Editing a minibinder against a putative phage peptidase

The binder covered a largely nonpolar surface on a putative peptidase from an unclassified Caudoviricetes virus, made mostly of loops, with a few strand residues between them. All structures and binding outcomes here were computed, and none was measured in an experiment.

Target sequence: MIPVVGPVVQNPSIRHPAVDIACIPGSEVRAMANGHGTFHWDHDMGWVFTQGNISISHLDHKGVDRFYTVGEVISACGSTGRLSAGPHVHIEGPPEVLSRF

Starting binder, 69 residues: SLSFSERFFRRFMARQRPLMKEYMKELKDKGLSKEEKKEKRKEVLAKMKAAHDEVKAEVEREDEERARQ

Backbone model:
Amino acid sequence: MIPVVGPVVQNPSIRHPAVDIACIPGSEVRAMANGHGTFHWDHDMGWVFTQGNISISHLDHKGVDRFYTVGEVISACGSTGRLSAGPHVHIEGPPEVLSRF
Amino acid sequence: SLSFSERFFRRFMARQRPLMKEYMKELKDKGLSKEEKKEKRKEVLAKMKAAHDEVKAEVEREDEERARQ
Repeated sequence: MIPVVGPVVQNPSIRHPAVDIACIPGSEVRAMANGHGTFHWDHDMGWVFTQGNISISHLDHKGVDRFYTVGEVISACGSTGRLSAGPHVHIEGPPEVLSRF
Repeated sequence: SLSFSERFFRRFMARQRPLMKEYMKELKDKGLSKEEKKEKRKEVLAKMKAAHDEVKAEVEREDEERARQ
């Protein structure tokens, strides 16, 4: 499941174990898995959604902590947090998740 | 020195930020219909993809230049 519409702008590497997808501010961001999801604020990463071992960062706003199914809207593309250089999402997860991009 | 990926990401984001700022201003200042917003999002996405390709080519040319020095 691709969580947001936009081009991949950074691939996983040793120095960046994540995928960055550039997106239009306000674009819907969707859950990549089934399971309970929670939101927290991080100074560097902004609004962060966590679901199991998957995280999606720099979100526009805090969503609702609840169970999500794959494809459900969780939040929107933002640029929150000190480390965001512009509108995108930063996705961390296991290799089988990151290899989908 | 920065890697290819880091140079690409930073340069792309520098191109994207003003594009997105202009888009967001237009949404606020104009009373766009739902269909007009949808069409505008398609236009902005296309510009983003074009910028992606342009920045990639720029960084690739820089690496080729550095290899010759």

The binder presented two helices. On the first, Phe8, Phe9 and Phe12 gathered around target Val9, while Met13, Gln16 and Arg17 met the target's stretch from Ala85 to His88. On the second, Leu45, Met48 and His52 lay along the target's N-terminal loop, and both helices touched target Ile24. A script chose the edits, and each variant was compared with the reference, the best design up to that point.

Carrying Phe8→Trp and Leu45→Met, the first variant was predicted to bind far worse than the starting design. Phe8 had rested against target Val9, and Leu45 against target Val5. The variant could not be placed on the target with confidence, so there were no new contacts to interpret, and neither edit could be singled out.

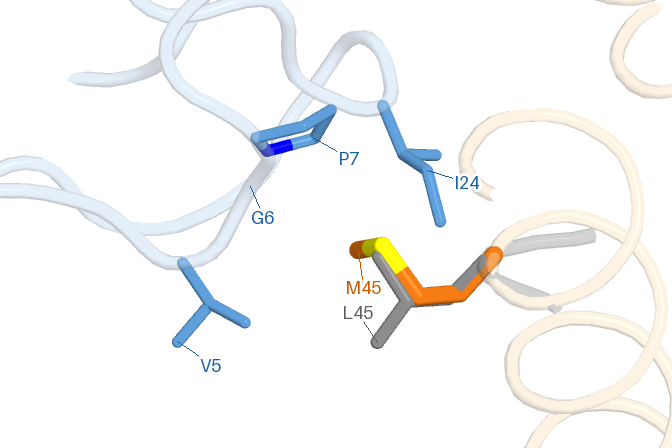
Leu45→Met beside target Val5, Gly6, Pro7 and Ile24, with the old side chain gray, the new one orange and target residues blue. The close-ups each come from a single predicted structure, whose polar contacts are dashed; only those that persist from model to model count as bonds in the text.

For Phe8→Met alone, predicted binding was sharply down. The flexible methionine only grazed target Val9, where the ring had made a solid contact. Binder His52 picked up Val9, which apparently did not compensate in this setting.

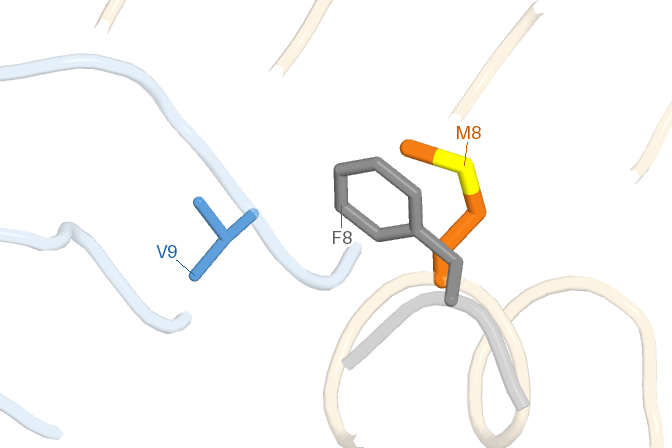
Phe8→Met beside target Val9.

With Val44→Leu, the binder was modelled as holding the target much less firmly. Both side chains touched target Ile24, while binder Met24 lost its contact with target Pro25. So small a change in contacts did not explain so large a drop.

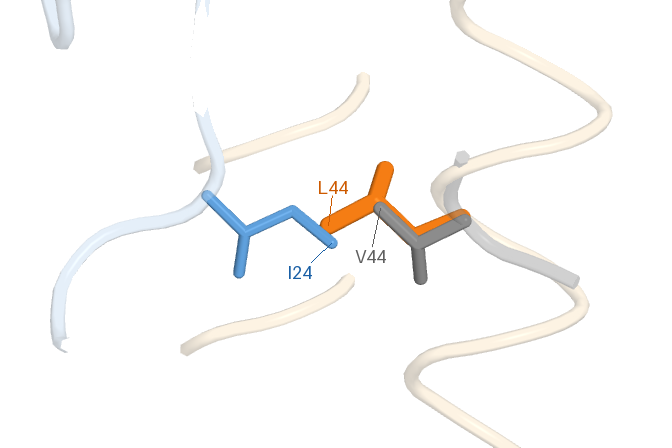
Val44→Leu beside target Ile24.

When Lys49→Phe was introduced, predicted binding improved. The lysine, on the second helix, had made no lasting contact, whereas the ring lay against target Gly6 and Pro7. Glycine leaves its backbone exposed and proline offers a nonpolar ring, so together they plausibly made a good seat for a flat aromatic group. Binder Phe9 also gained target Ala85. This variant became the reference.

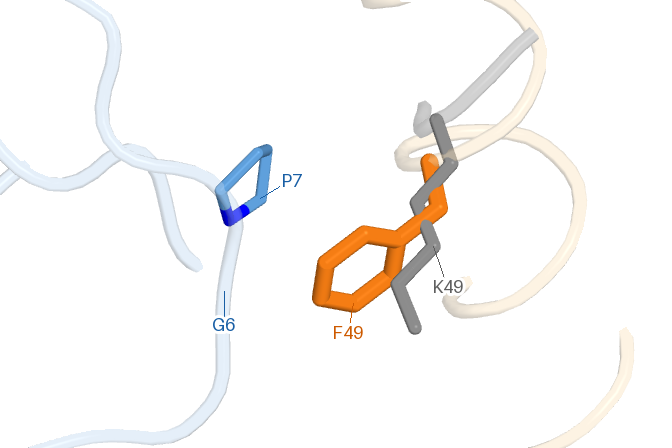
Lys49→Phe beside target Gly6 and Pro7.

The variant with Phe9→Pro and Tyr23→Leu was probably far looser than the reference, by prediction. Leu23 still touched target Ile24, but Pro9 kept only target Val9 and Gln10, giving up Asp20 and Ala85. Binder Met13 and Arg17 also lost Ala85, including the arginine's hydrogen bond to its backbone. Proline is short and tends to disrupt helices, making it the likelier cause, though it was not tested alone.

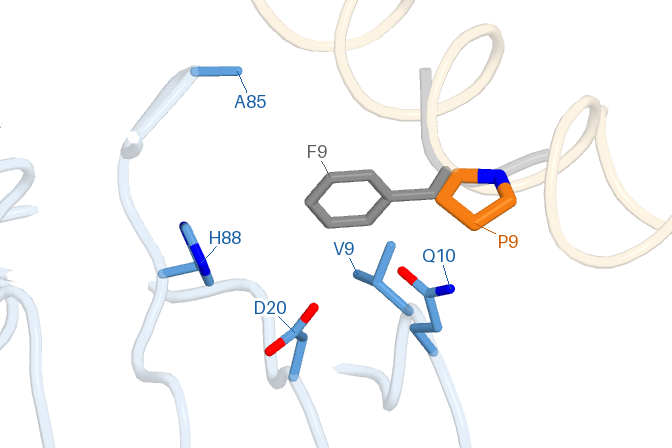
Phe9→Pro beside target Val9, Gln10, Asp20, Ala85 and His88.

Carrying Phe8→Met and His52→Arg, the binder was predicted to bind better. Met8 again only brushed target Val9, and Arg52 did what the histidine had done, leaning on target Pro7 and hydrogen-bonding to the backbone of Val8. Binder Phe12 gained Pro7 and Gln16 bonded to the backbone of target Pro87, while Arg17 lost its hold on target Ala85 and Gly86. Phe8→Met had fared badly before, but both the arginine and Phe49 were new since then, so the reversal could not be assigned to either. Both edits passed into the reference.

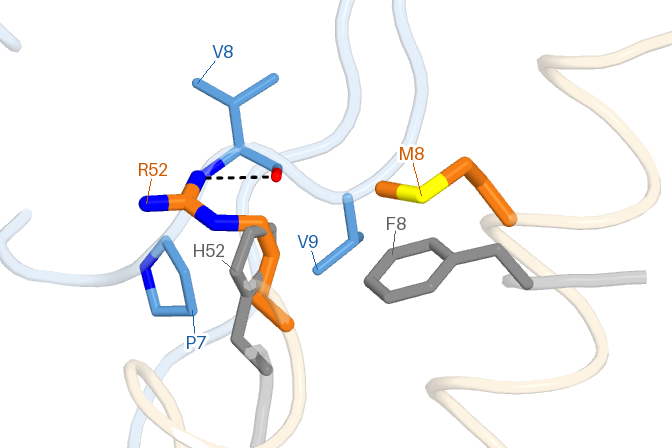
His52→Arg and Phe8→Met beside target Pro7, Val8 and Val9.

For Met24→Glu, predicted binding was flat, and the edit was not kept. The methionine had by then only skimmed target Pro25, and the glutamate made no consistent contact. A position this peripheral could apparently accept a charge. A new backbone hydrogen bond between binder Phe9 and target Val9 brought no evident benefit.

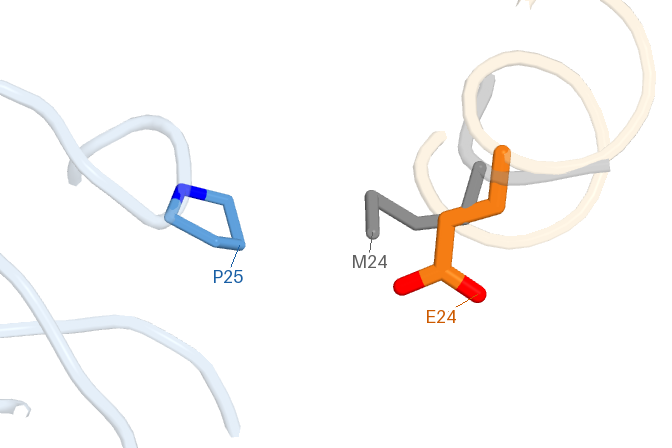
Met24→Glu beside target Pro25.

With Ser5→Gly and Val44→Leu, the binder was modelled as holding the target more firmly. Ser5 had touched target Gln10, whereas the glycine only grazed Val9 and Gln10, and Leu44 kept the contact with target Ile24. The backbone of binder Ser1 gained a hydrogen bond to target Arg15, while Gln16 lost its bond to target Pro87. Glycine may have let the start of the first helix settle differently, but it was not tested alone. Val44→Leu, costly in the starting design, now entered the reference along with it.

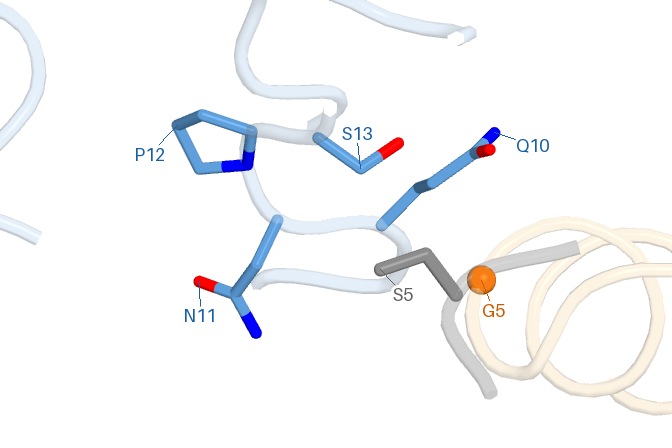
Ser5→Gly beside target Gln10, Asn11, Pro12 and Ser13.

When Leu45→Arg and Phe49→Leu were introduced, predicted binding weakened greatly. Arg45 kept target Ile24 but lost Val5, and Leu49 kept target Pro7 but lost Gly6. Binder Phe12 also came off Pro7. A charge beside nonpolar residues and the loss of the flat ring could each have loosened the grip on this loop.

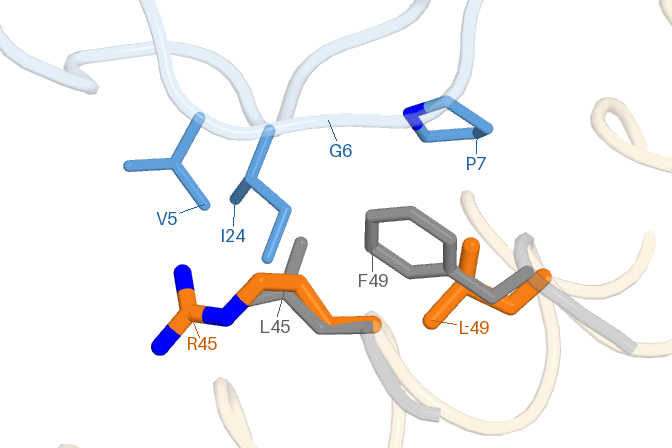
Leu45→Arg and Phe49→Leu beside target Val5, Gly6, Pro7 and Ile24.

Arg52→Lys was probably indistinguishable from the reference in predicted binding. Lysine preserved both the contact with target Pro7 and the hydrogen bond to the Val8 backbone, suggesting that either long side chain with a donor at its tip could serve. Binder Gln16 regained its bond to target Pro87 without evident gain, and the arginine stayed.

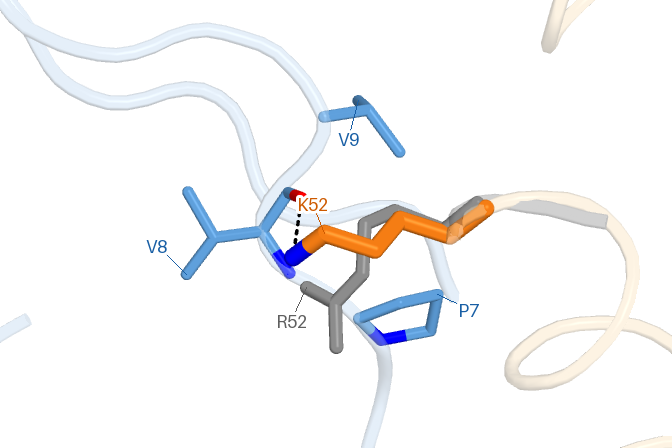
Arg52→Lys beside target Pro7, Val8 and Val9.

Carrying Phe12→Leu, the binder was predicted to bind worse. The phenylalanine had spanned target Pro7, Val9 and Ala22, but leucine reached only Val9, and binder Ser1 lost its bond to target Arg15. Nonpolar character alone seemed insufficient here without the reach of a ring.

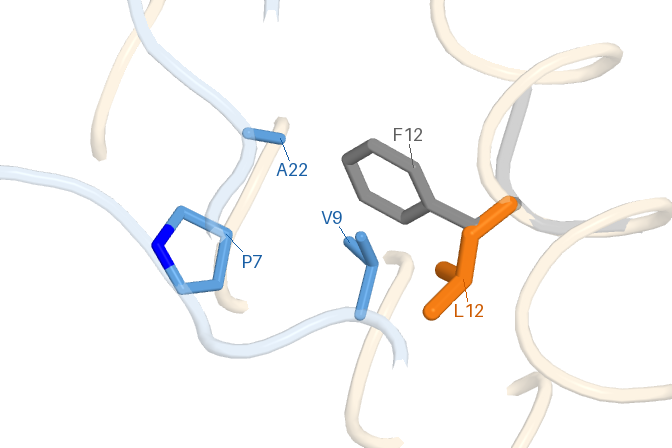
Phe12→Leu beside target Pro7, Val9 and Ala22.

For Arg17→Met with Leu45→Met, predicted binding was level, and neither edit was kept. Arg17 had retained only a faint contact with target Ala85, so little was lost when Met17 made none. Met45 held target Val5 and Ile24 and added Gly6. Its acceptance here hinted that the tryptophan had been the trouble in the first variant, although the background differed.

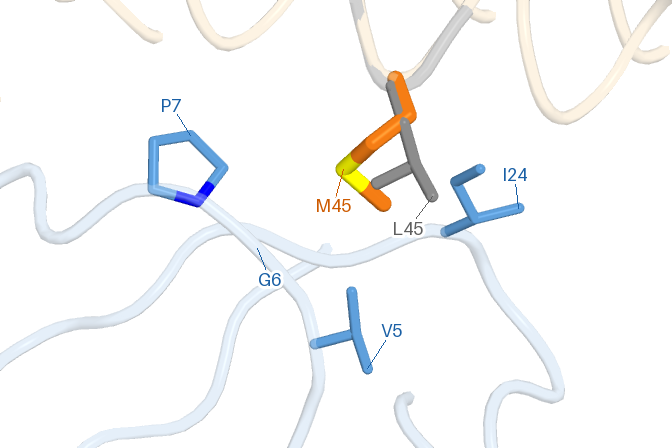
Leu45→Met beside target Val5, Gly6, Pro7 and Ile24.

With Leu44→Gln, the binder was modelled as holding the target about as firmly, and the leucine stayed. Glutamine still lay against target Ile24, so this contact did not seem to require a wholly nonpolar side chain. Nearby changes may have balanced out: binder Arg17 and Arg41 gained hydrogen bonds to target Ala85 and Ser27, binder Met20 traded target Pro87 for Ile24, and binder Phe12 lost target Pro7.

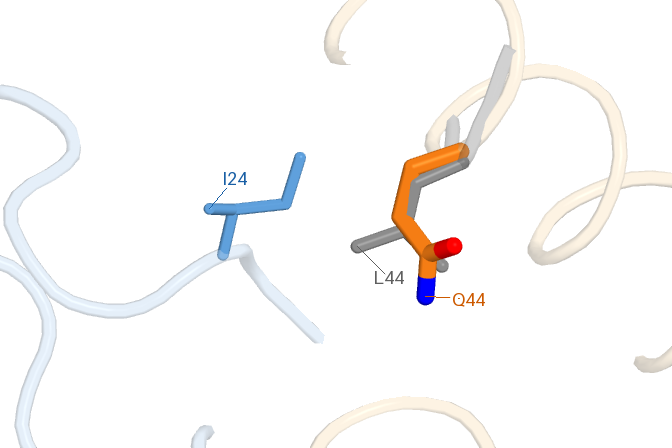
Leu44→Gln beside target Ile24.

When Gly5→Leu and Phe49→Val were introduced, predicted binding fell steeply. Leu5 reached target Gln10 and His16, but target Arg15 lost both its hydrogen bond with binder Ser1 and its salt bridge with binder Glu6. Val49 touched target Pro7 but not Gly6, and binder Phe12 lost Pro7. Both regions gave up contacts, and their shares of the damage could not be separated.

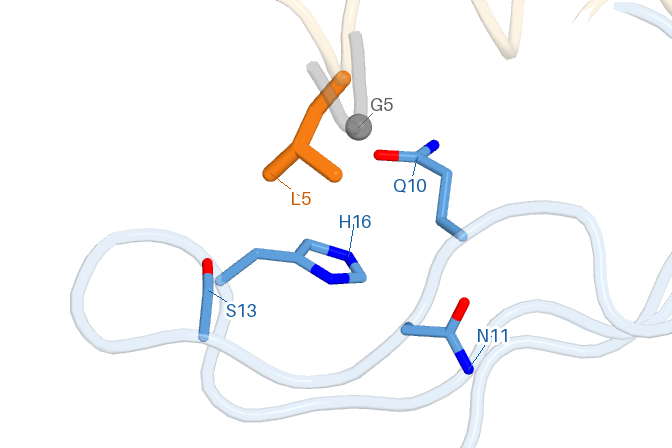
Gly5→Leu beside target Gln10, Asn11, Ser13 and His16.

The variant with Leu44→Asn and Phe49→Val was probably far looser than the reference, as modelled. The short, polar asparagine hardly reached target Ile24, and Val49 again missed target Gly6. Binder Phe9 lost target Ala85. The links to target Arg15 also vanished with binder Gly5 still in place, so their loss in the previous variant need not have come from Leu5.

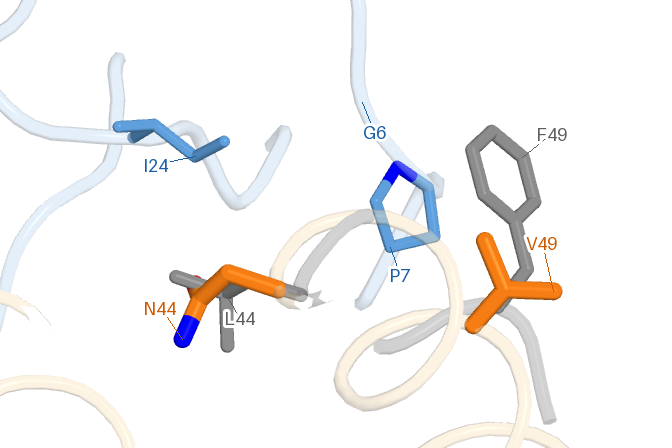
Phe49→Val and Leu44→Asn beside target Gly6, Pro7 and Ile24.

Carrying Arg41→Leu and Leu44→Phe, the binder was predicted to bind far worse. Both new side chains touched target Ile24, as the old ones had, so the contacts left the result unexplained. Making the surroundings of a nonpolar target residue more hydrophobic was evidently no guarantee of improvement.

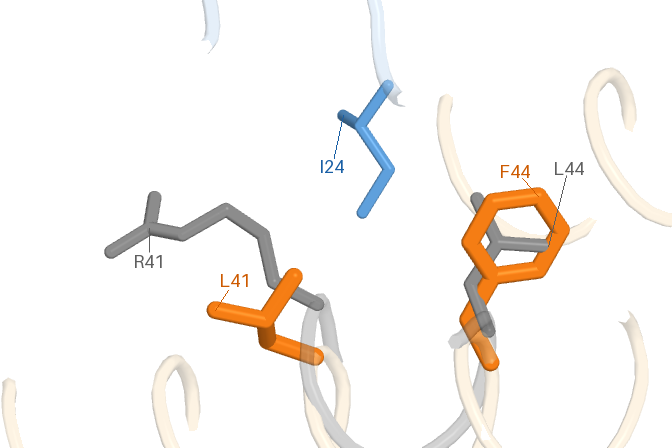
Leu44→Phe and Arg41→Leu beside target Ile24.

For Phe12→Tyr, predicted binding was flat, and the phenylalanine stayed. Tyrosine lost target Pro7 but kept Val9 and Ala22, while binder Gln16, Arg41 and Met48 gained contacts with target Pro87, Ser27 and Ile24, respectively. Set beside the leucine result, this suggested that a ring reaching Ala22 mattered more than the Pro7 contact.

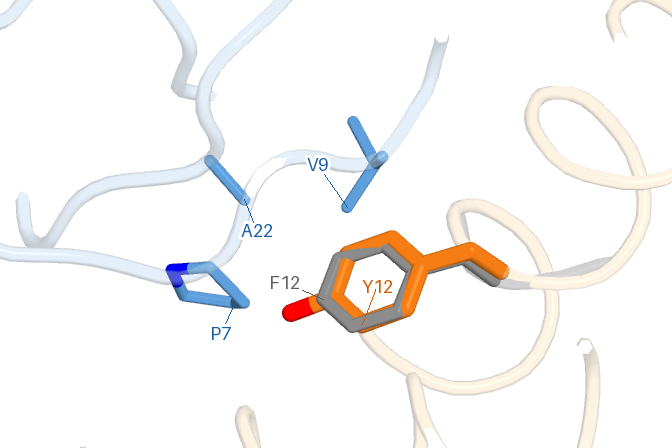
Phe12→Tyr beside target Pro7, Val9 and Ala22.

The best design overall was the eighth variant, which carried Ser5→Gly, Phe8→Met, Val44→Leu, Lys49→Phe and His52→Arg. It was predicted to bind far better than the starting design, with a confidently modelled interface.

Final binder: SLSFGERMFRRFMARQRPLMKEYMKELKDKGLSKEEKKEKRKELLAKMFAARDEVKAEVEREDEERARQ

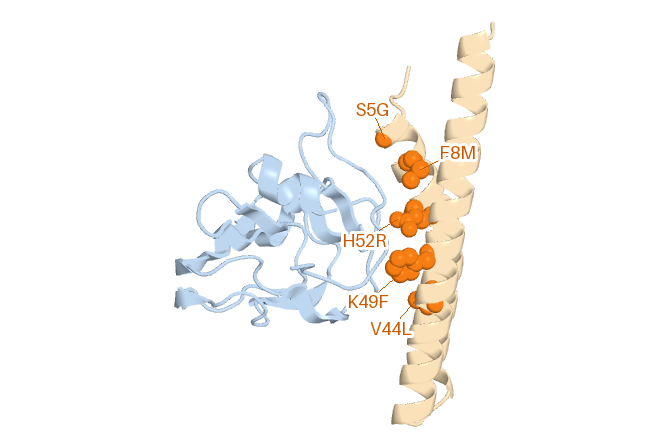
The whole final complex, with the target pale blue, the binder pale orange and side chains that differ from the start as orange spheres.

The predictions favored broad nonpolar coverage of the target from Val5 to Val9, with aromatic rings in key places. The clearest cases were binder Phe49 over target Gly6 and Pro7, the only improvement traced to a single edit, and Phe or Tyr at binder position 12, bridging target Val9 and Ala22. Binder Phe9 reached from target Val9 across to Ala85 and His88. Binder position 45 accepted Leu or Met against target Val5, and position 52 accepted Arg or Lys as a donor to the target's Val8 backbone. Target Ile24 was covered by binder Tyr23, Arg41, Leu45 and Leu44, where Gln also served. Binder Met13, Met20 and Met48, and the links from Ser1 and Glu6 to target Arg15, completed the interface but were never edited directly, while binder positions 17 and 24 appeared tolerant.

The predictions argued against trading the rings at binder positions 12 and 49 for smaller aliphatic side chains, although the losses at 49 always came with a second edit. Trp8, Pro9, Arg45, Leu5, Asn44 and the pairing of Leu41 with Phe44 likewise appeared only in poorly rated double edits, and so deserved caution. Met8 and Leu44 were favored only in company: each was predicted to harm the starting binder on its own, yet both belonged to the final design.